A nanobody against a DUF3253 domain-containing protein

The starting design was a nanobody that sat against its target, a DUF3253 domain-containing protein, using all three CDRs and part of its framework. The structures and binding effects described here are plausible, but all were computed and none was measured.

Target sequence: MSGMSQTDDLESAILRLAAERGAGRTICPSEAARAIGGDHPDGWGPLMQPIRRIAVRLMKEGRIIITRKGRPVDPDDFRGVYRLSLPSSE

Starting nanobody: QVQLQESGGGLVQAGGSLRLSCAASGSTSSIELMGWYRQAPGKEREQVAGILNNGKTFYADSVKGRFTISRDNDTVYLQMNSLKPEDTAVYYCAAYSLLGGDPPRLIVYWGQGTQVTVSS

Predicted complex (target, then binder):
């Protein structure tokens, strides 16, 4: 039983799913939550807050972009439904 | 395509100032976000500052109050005041473009990096 790397598992899920969707396209953060917590809302719902924290960190590292309605957000000040993008390089 | 030309890096004493510039050229009308990142040896790349197309700015906590990002047309500046040795890093300009298509794609362009060294 490994309980130590949930943050790492969530981060890896975000990056893997965004890459599978295709660089430059977007995923919903609940896709990563479901990948780790399962399809029942009691399993994935609690993961949404840590996913948001990880997404903000990844954007600040230049590894993903958080978007709302197709446009990048201020990672320190955004509200509402958002999506995650692994931007295509060049 | 977008090309980024950085300038303004160098060696400065602690407490001093530098102003970085990043001129974007090419298909610049599609740029939605420009910003600065930095990477010190042995550390992960980190955001320094960003400026959105609507003029909204954001900063890493470690530089708030000391650094100011601004934009004039397709050139972005980073005014760095009260520099500390821990600001020593390669600074990279980045531009994020929303390219057309169905669905549209988000493309990132990086500059080559400019070294900033802050001596004590």
């Amino acid at each position: 039983m490994s309980g130590m790397s949930q943050t790492d598992d969530l981060e890896s899920a975000i990056l893997r799913l965004a890459a599978e969707r295709g660089a430059g396209r977007t995923i919903c953060p609940s896709e990563a939550a479901r990948a780790i917590g399962g399809d029942h809302p009691d399993g994935w719902g609690p993961l949404m807050q840590p996913i948001r924290r990880i997404a903000v960190r990844l954007m600040k590292e230049g590894r993903i972009i958080i978007t709302r309605k197709g446009r990048p957000v201020d990672p320190d000040d955004f509200r509402g439904v958002y999506r995650l993008s692994l931007p295509s390089s060049e | 395509q977008v090309q980024l030309q950085e300038s303004g890096g160098g060696l400065v004493q602690a407490g001093g100032s530098l102003r970085l510039s990043c001129a974007a050229s090419g298909s610049t009308s599609s740029i939605e976000l420009m910003g600065w990142y930095r990477q010190a040896p042995g550390k992960e790349r980190e955001q320094v500052a960003g400026i959105l197309n609507n003029g909204k700015t954001f900063y890493a906590d470690s530089v708030k109050g000391r650094f100011t990002i601004s934009r004039d047309n397709d050139t972005v500046y980073l005014q760095m005041n009260s520099l500390k040795p821990e600001d020593t890093a390669v600074y990279y300009c980045a531009a994020y473009s929303l390219l057309g298509g169905d669905p549209p794609r988000l493309i990132v362009y990086w500059g080559q990096g400019t070294q900033v060294t802050v001596s004590s």

Numbering runs sequentially along each chain and follows no antibody scheme. CDR3 lay along the target's C-terminal tail, where L106 and V108 made backbone hydrogen bonds with target S88, and binder Y96 rested on target I65 and P87. CDR1 and CDR2 covered the target loop from R71 to D77. There, binder L33, L52 and F58 supplied the packing, flanked by salt bridges from E32 to target R71 and from K56 to target D74 and D77. Framework residues Y37 and Q47 met target G62 and K60.

Trial 1. For V108→R in CDR3, predicted binding was higher than for the starting design. Arginine kept valine's packing on target P87 and its backbone bond with target S88, and added a backbone bond with target E90. Framework Q47 also rearranged its hydrogen bonds, while K56 lost its salt bridge to target D77. Because the new bond used the main chain, the gain may have reflected a change in seating more than the added charge. This variant became the current lead.

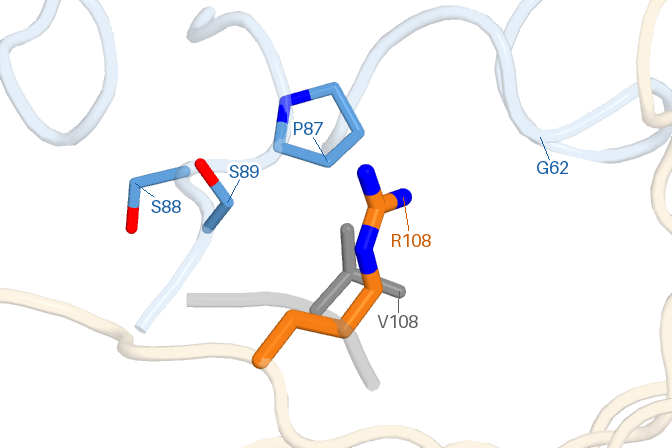
V108→R beside target G62, P87, S88 and S89, with the old side chain gray, the new one orange and target residues blue. The close-ups each come from a single predicted structure, whose polar contacts are dashed; only those that persist from model to model count as bonds in the text.

Trial 2. The predicted outcome for I107→M, compared with the current lead, was a gain. Isoleucine had touched only target E90, whereas methionine reached target S88 as well. A flexible, unbranched side chain probably followed the tail more closely. Elsewhere, K56 gained a salt bridge with target D74. The mutation was carried forward alongside R108.

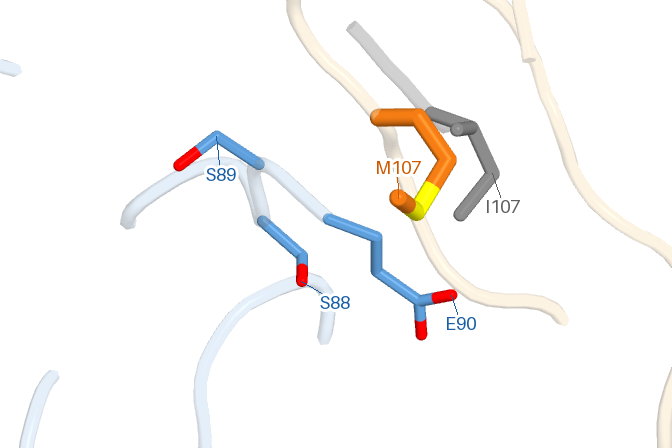
I107→M with target S88, S89 and E90.

Trial 3. K56→Y in CDR2 was predicted to be strongly detrimental relative to the current lead. Lysine had lain against target D74 and paired with both D74 and D77. The tyrosine variant could not be placed reliably, so its contacts are unknown, but removing a positive charge from an acidic patch is a likely cause.

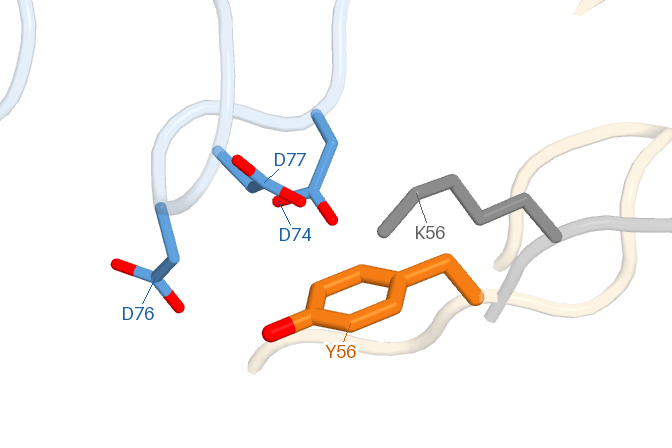
K56→Y with target D74, D76 and D77.

Trial 4. For Y59→D, modelled binding was much lower. This CDR2 tyrosine had only grazed target D76, and aspartate barely reached target K60, so direct contacts explain little. The K56 salt bridge to target D74 disappeared, as did the Q47 backbone bond with target K60. Perhaps the ring had supported CDR2, or the new charge was unwelcome near the acidic loop.

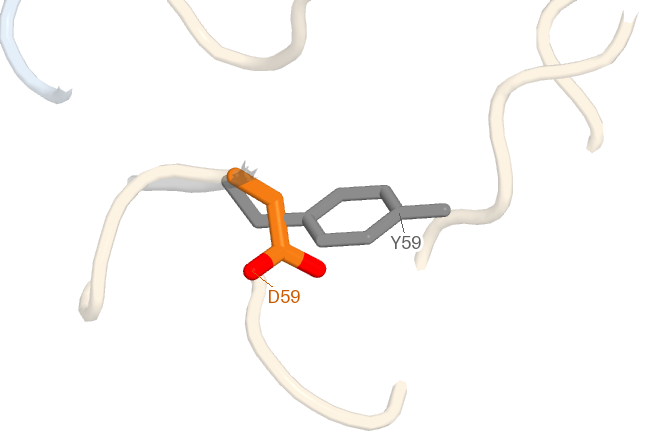
Y59→D, with the old binder laid onto the new pose and no target residue near enough to draw.

Trial 5. The computed outcome for F58→V was a large loss against the current lead. Phenylalanine had packed on target D74 and P75, and no trustworthy pose emerged with valine. Aromatic rings sit well against proline, and a short, branched side chain probably could not span the same gap.

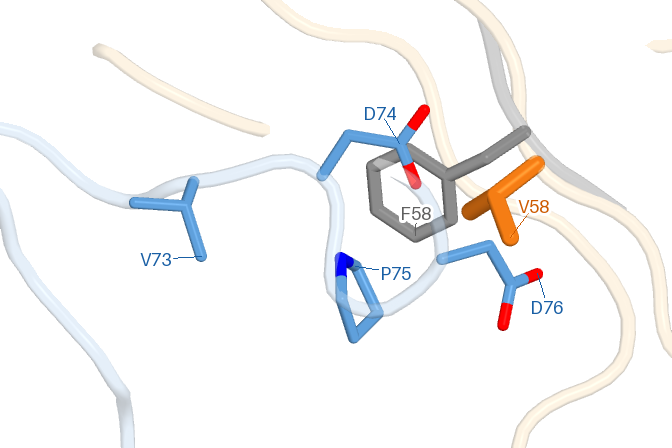
F58→V with target V73 through D76.

Trial 6. L33→M in CDR1 was likely detrimental to binding, according to the prediction. Methionine kept leucine's contact with target P72 and extended to target M59, but Q47 let go of target K60 and K56 lost its bridge to target D74. The extra reach seems to have come at the expense of the surrounding fit.

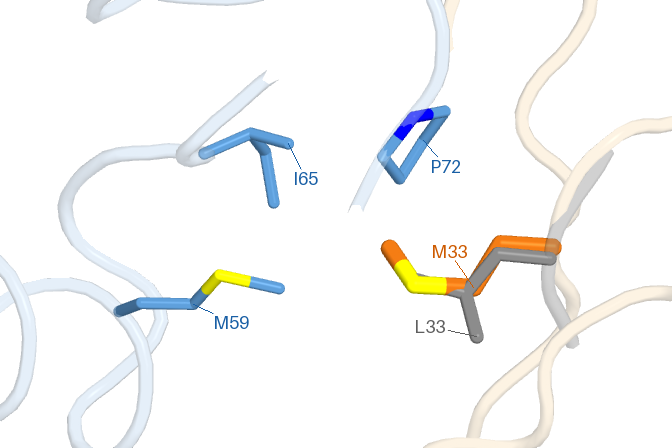
L33→M with target M59, I65 and P72.

Trial 7. For R105→N in CDR3, predicted binding was far lower. Both residues packed on target G24 and hydrogen-bonded to target S88, so the local contacts do not account for it. More distant changes may have contributed: binder K64 came near the like charge of target K60, and the bridge from K56 to target D74 broke.

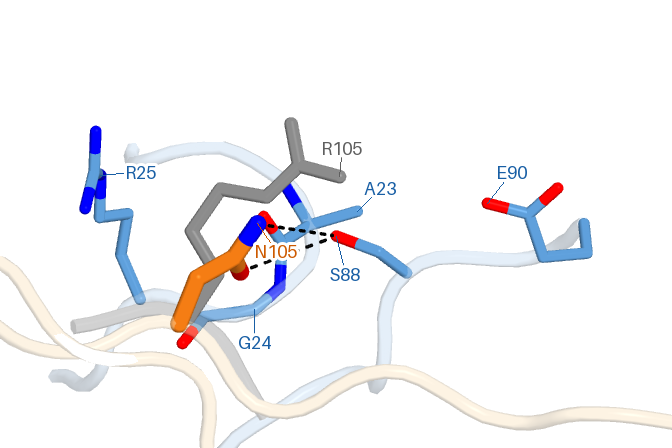
R105→N with target A23, G24, R25, S88 and E90.

Trial 8. Against the current lead, the modelled outcome for P104→Q was a wash. Proline had just brushed target G24, and glutamine made similarly faint contact with target G24, R25 and T26. This CDR3 position appeared too peripheral for the swap to matter, and proline stayed.

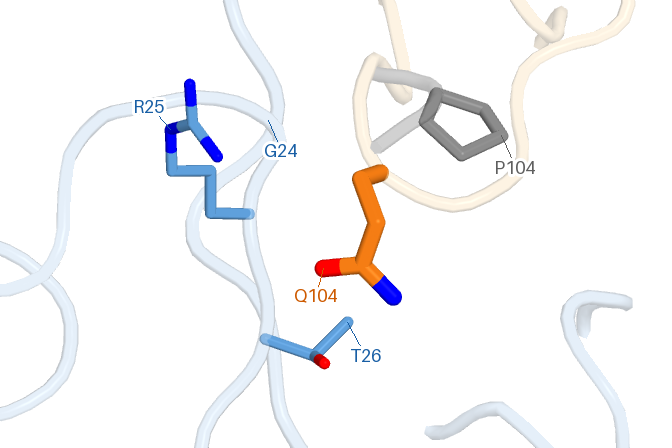
P104→Q with target G24, R25 and T26.

Trial 9. F58→Y was predicted to be very detrimental to binding. The ring stayed on target P75 but left D74 for target M59 and K60, and neighbouring K56 lost its salt bridge to target D74. Tyrosine adds only a hydroxyl, which suggests that this site had little tolerance for extra length or polarity at the ring's tip.

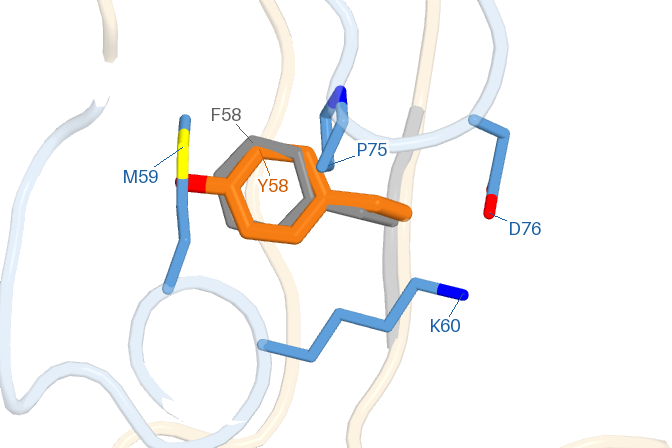
F58→Y with target M59, K60, P75 and D76, the old binder laid onto the new pose.

Trial 10. For M107→R, computed binding was much lower. Arginine beside target E90 might seem a natural pairing, but it only packed there, formed no salt bridge, and gave up methionine's contact with target S88. In CDR2, both K56 and F58 lost interactions with target D74. The charge apparently earned nothing to offset the lost packing.

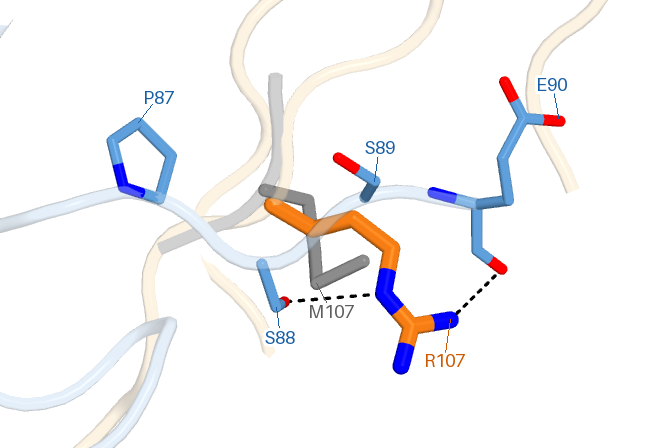
M107→R with target P87 through E90.

Trial 11. The predicted outcome for R108→N was essentially a tie with the current lead. Asparagine lost the hydrogen bond that arginine by then made to the backbone of target G62, but kept the packing on target P87 and the backbone bond with S88. Framework R45 picked up a bond to target G62, possibly compensating. Arginine was retained.

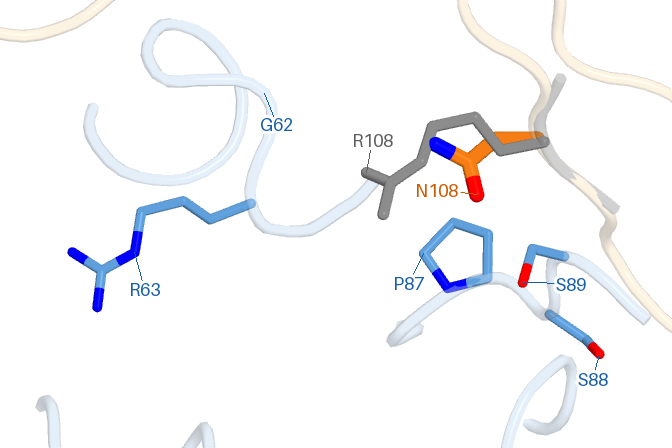
R108→N with target G62, R63 and P87 through S89.

Trial 12. Together, L106→I and R108→V were predicted to be beneficial. Isoleucine kept the backbone bonds with target G24 and S88 and the packing on target I65, while shedding leucine's packing on target G24 and P87. Valine, the original residue at 108, lay against target P87 and S89. Framework Y37 and R45 gained bonds to the backbones of target M59 and G62. Both new side chains are beta-branched and may have favored an extended CDR3 backbone, though neither can be credited alone. The double mutant became the current lead.

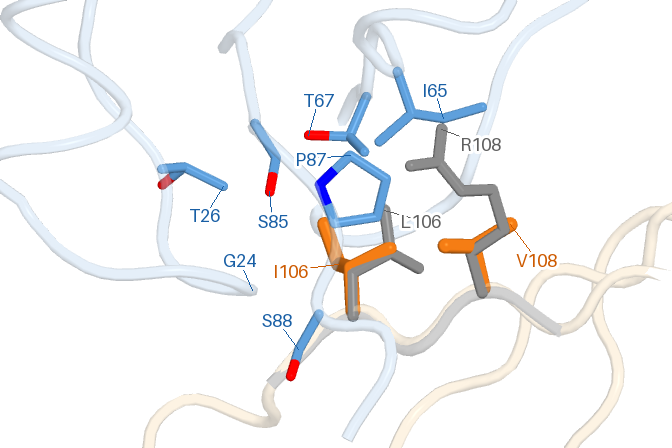
L106→I and R108→V with target residues including G24, I65, P87 and S88.

Trial 13. For E32→I in CDR1, predicted binding dropped sharply. Glutamate had packed on target R71 and P72 and formed a salt bridge with that arginine. Isoleucine kept only the proline contact, and framework Y37 and R45 lost hydrogen bonds too. Leaving target R71 without its acidic partner was the likeliest cause.

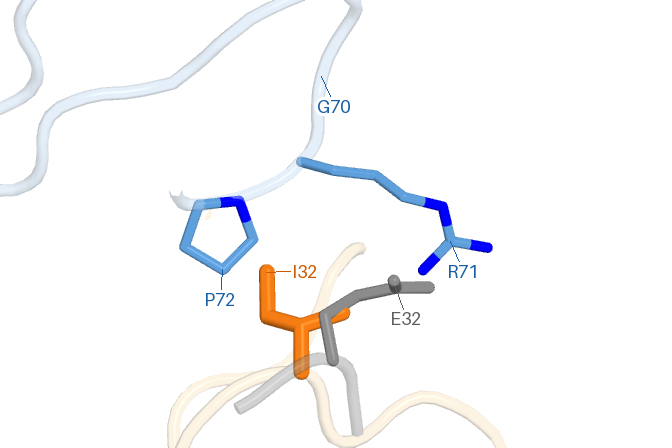
E32→I with target G70, R71 and P72.

Trial 14. The computed outcome for M107→Y, set against the current lead, was a wash. Tyrosine covered target S88 and E90 as methionine had, and nothing else changed. Reaching both residues may be what counted here, since isoleucine and arginine each touched only target E90 and fared worse than methionine. Methionine stayed.

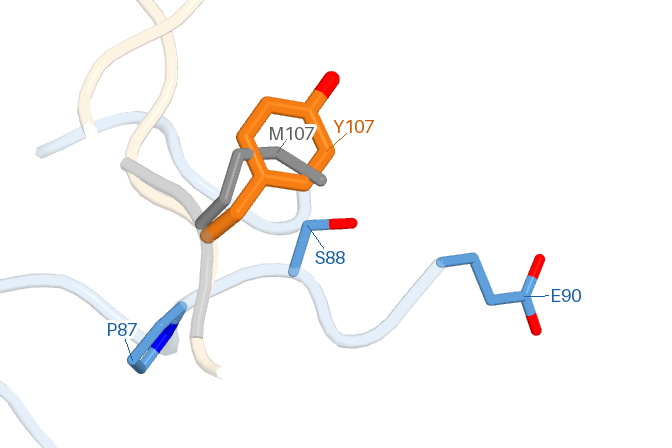
M107→Y with target P87, S88 and E90.

Trial 15. F58→Y combined with I106→V was modelled as strongly detrimental. Tyrosine held target D74 and P75 this time, and valine kept the backbone bonds and the target I65 contact while adding target S85 and P87. Binder E32 lost its packing on target R71, which hardly explains so large a drop. Trial 9 casts suspicion on the tyrosine, but the valine was never tested alone.

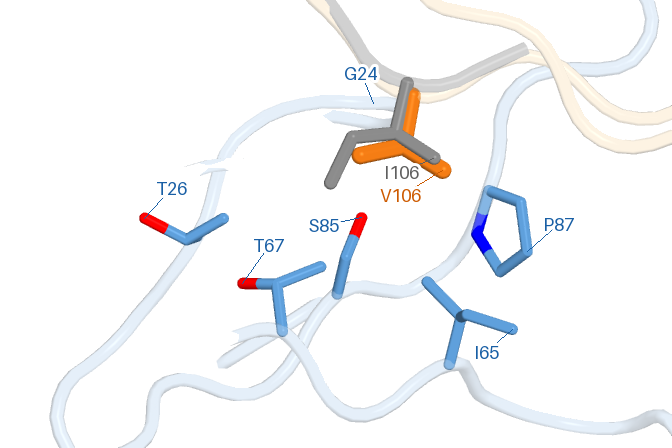
I106→V with target residues including G24, I65, S85 and P87.

Trial 16. For Y59→F, predicted binding was steady. Either ring only skimmed target D76, and the other contacts held. Read alongside trial 4, this suggests that the hydroxyl was dispensable, while the ring or the absence of a negative charge mattered. The current lead kept its tyrosine.

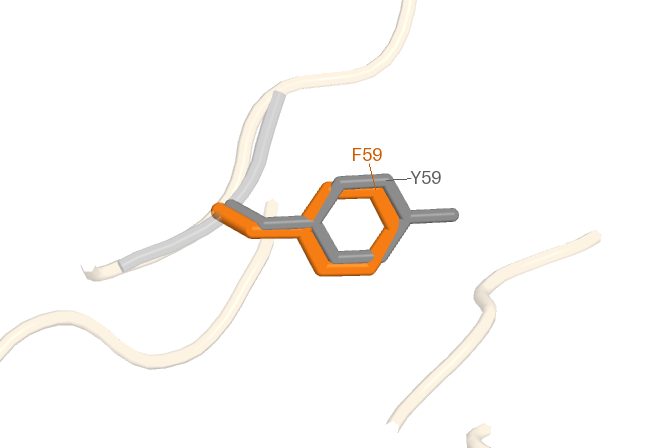
Y59→F, with no target residue close enough to show.

Trial 17. The modelled outcome for F58→W was a large loss. Tryptophan retained target D74 and P75 and also reached target M59. However, Y37 lost its bond to that methionine's backbone and its packing on target E61, and E32 no longer packed on target R71. The larger ring probably disturbed the seating of the neighbouring contacts.

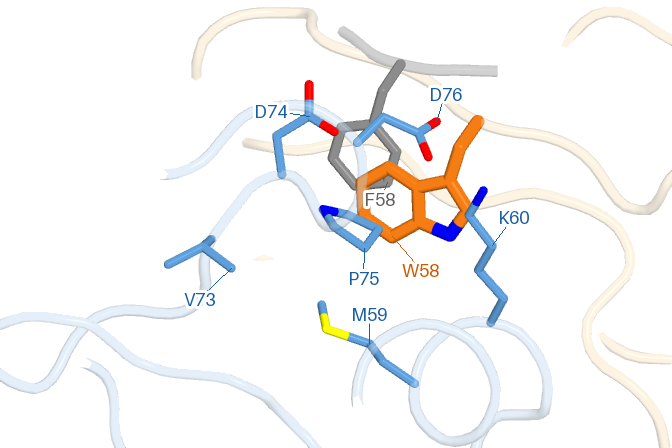
F58→W with target M59, K60 and V73 through D76.

Trial 18. L33→Y together with R105→K was predicted to be highly detrimental. Tyrosine still sat on target P72. Lysine stayed against target G24 and avoided arginine's close approach to the positive target R25, but lost the hydrogen bond to the backbone of target A23. Framework Y37 also lost contacts. Either the added bulk or the missing bond could have been responsible, and the trial did not separate them.

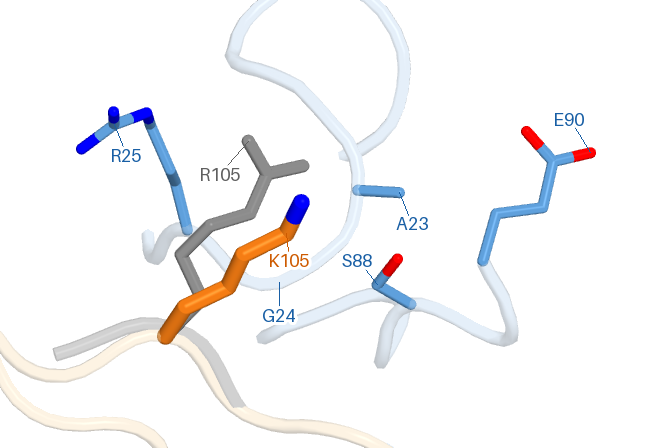
R105→K with target A23, G24, R25, S88 and E90.

Trial 19. For F58→H, computed binding was lower. Histidine packed on target D74 and P75 just as phenylalanine had, so the contacts offer no explanation. A smaller, more polar ring presumably made a poorer partner for the proline, and phenylalanine stayed.

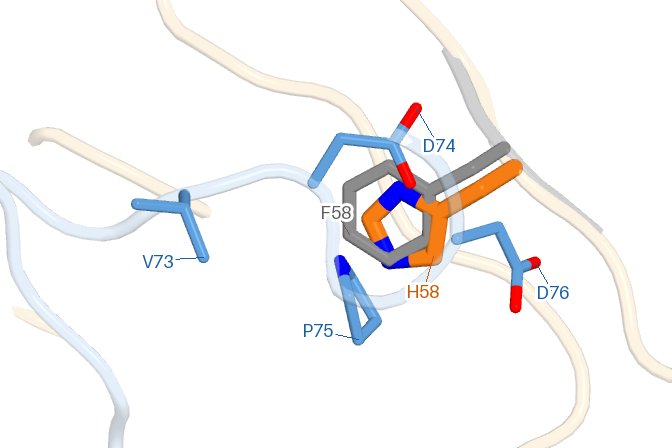
F58→H with target V73 through D76.

The best design overall came from trial 12. Its predicted binding was far better than that of the start, and its interface was modelled with confidence. Because position 108 had returned to valine, it differed from the starting nanobody only by L106→I and I107→M.

Final nanobody: QVQLQESGGGLVQAGGSLRLSCAASGSTSSIELMGWYRQAPGKEREQVAGILNNGKTFYADSVKGRFTISRDNDTVYLQMNSLKPEDTAVYYCAAYSLLGGDPPRIMVYWGQGTQVTVSS

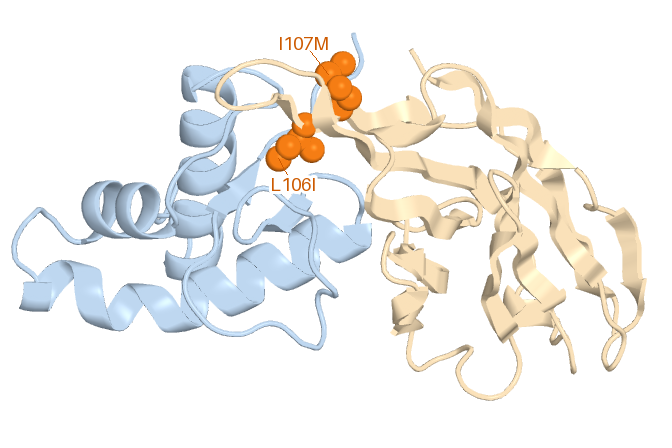
The final complex, with the target pale blue, the binder pale orange and the side chains that differ from the start as orange spheres.

For this target, the predictions favor a CDR3 that pairs its backbone with target G24 and S88 and lays nonpolar or aromatic side chains over target I65 and P87, as Y96, I106 and V108 did. Position 107 did best with a long, uncharged residue, methionine or tyrosine, that reached both target S88 and E90. Position 108 was more permissive, while arginine remained the best-supported choice at 105.

Along the target's R71 to D77 loop, the predictions favor an acid at binder position 32, a base at 56, leucine at 33 against target P72, and specifically phenylalanine at 58 against target P75. Framework Y37, R45 and Q47 complete the interface by bonding to the target backbone from M59 to G62. The changes to avoid are removing either charged anchor, putting aspartate at 59 or arginine at 107, and altering the size or polarity of the ring at 58. Reaching for target M59 from position 33 or 58 was also disfavored, since each time it came with lost contacts elsewhere.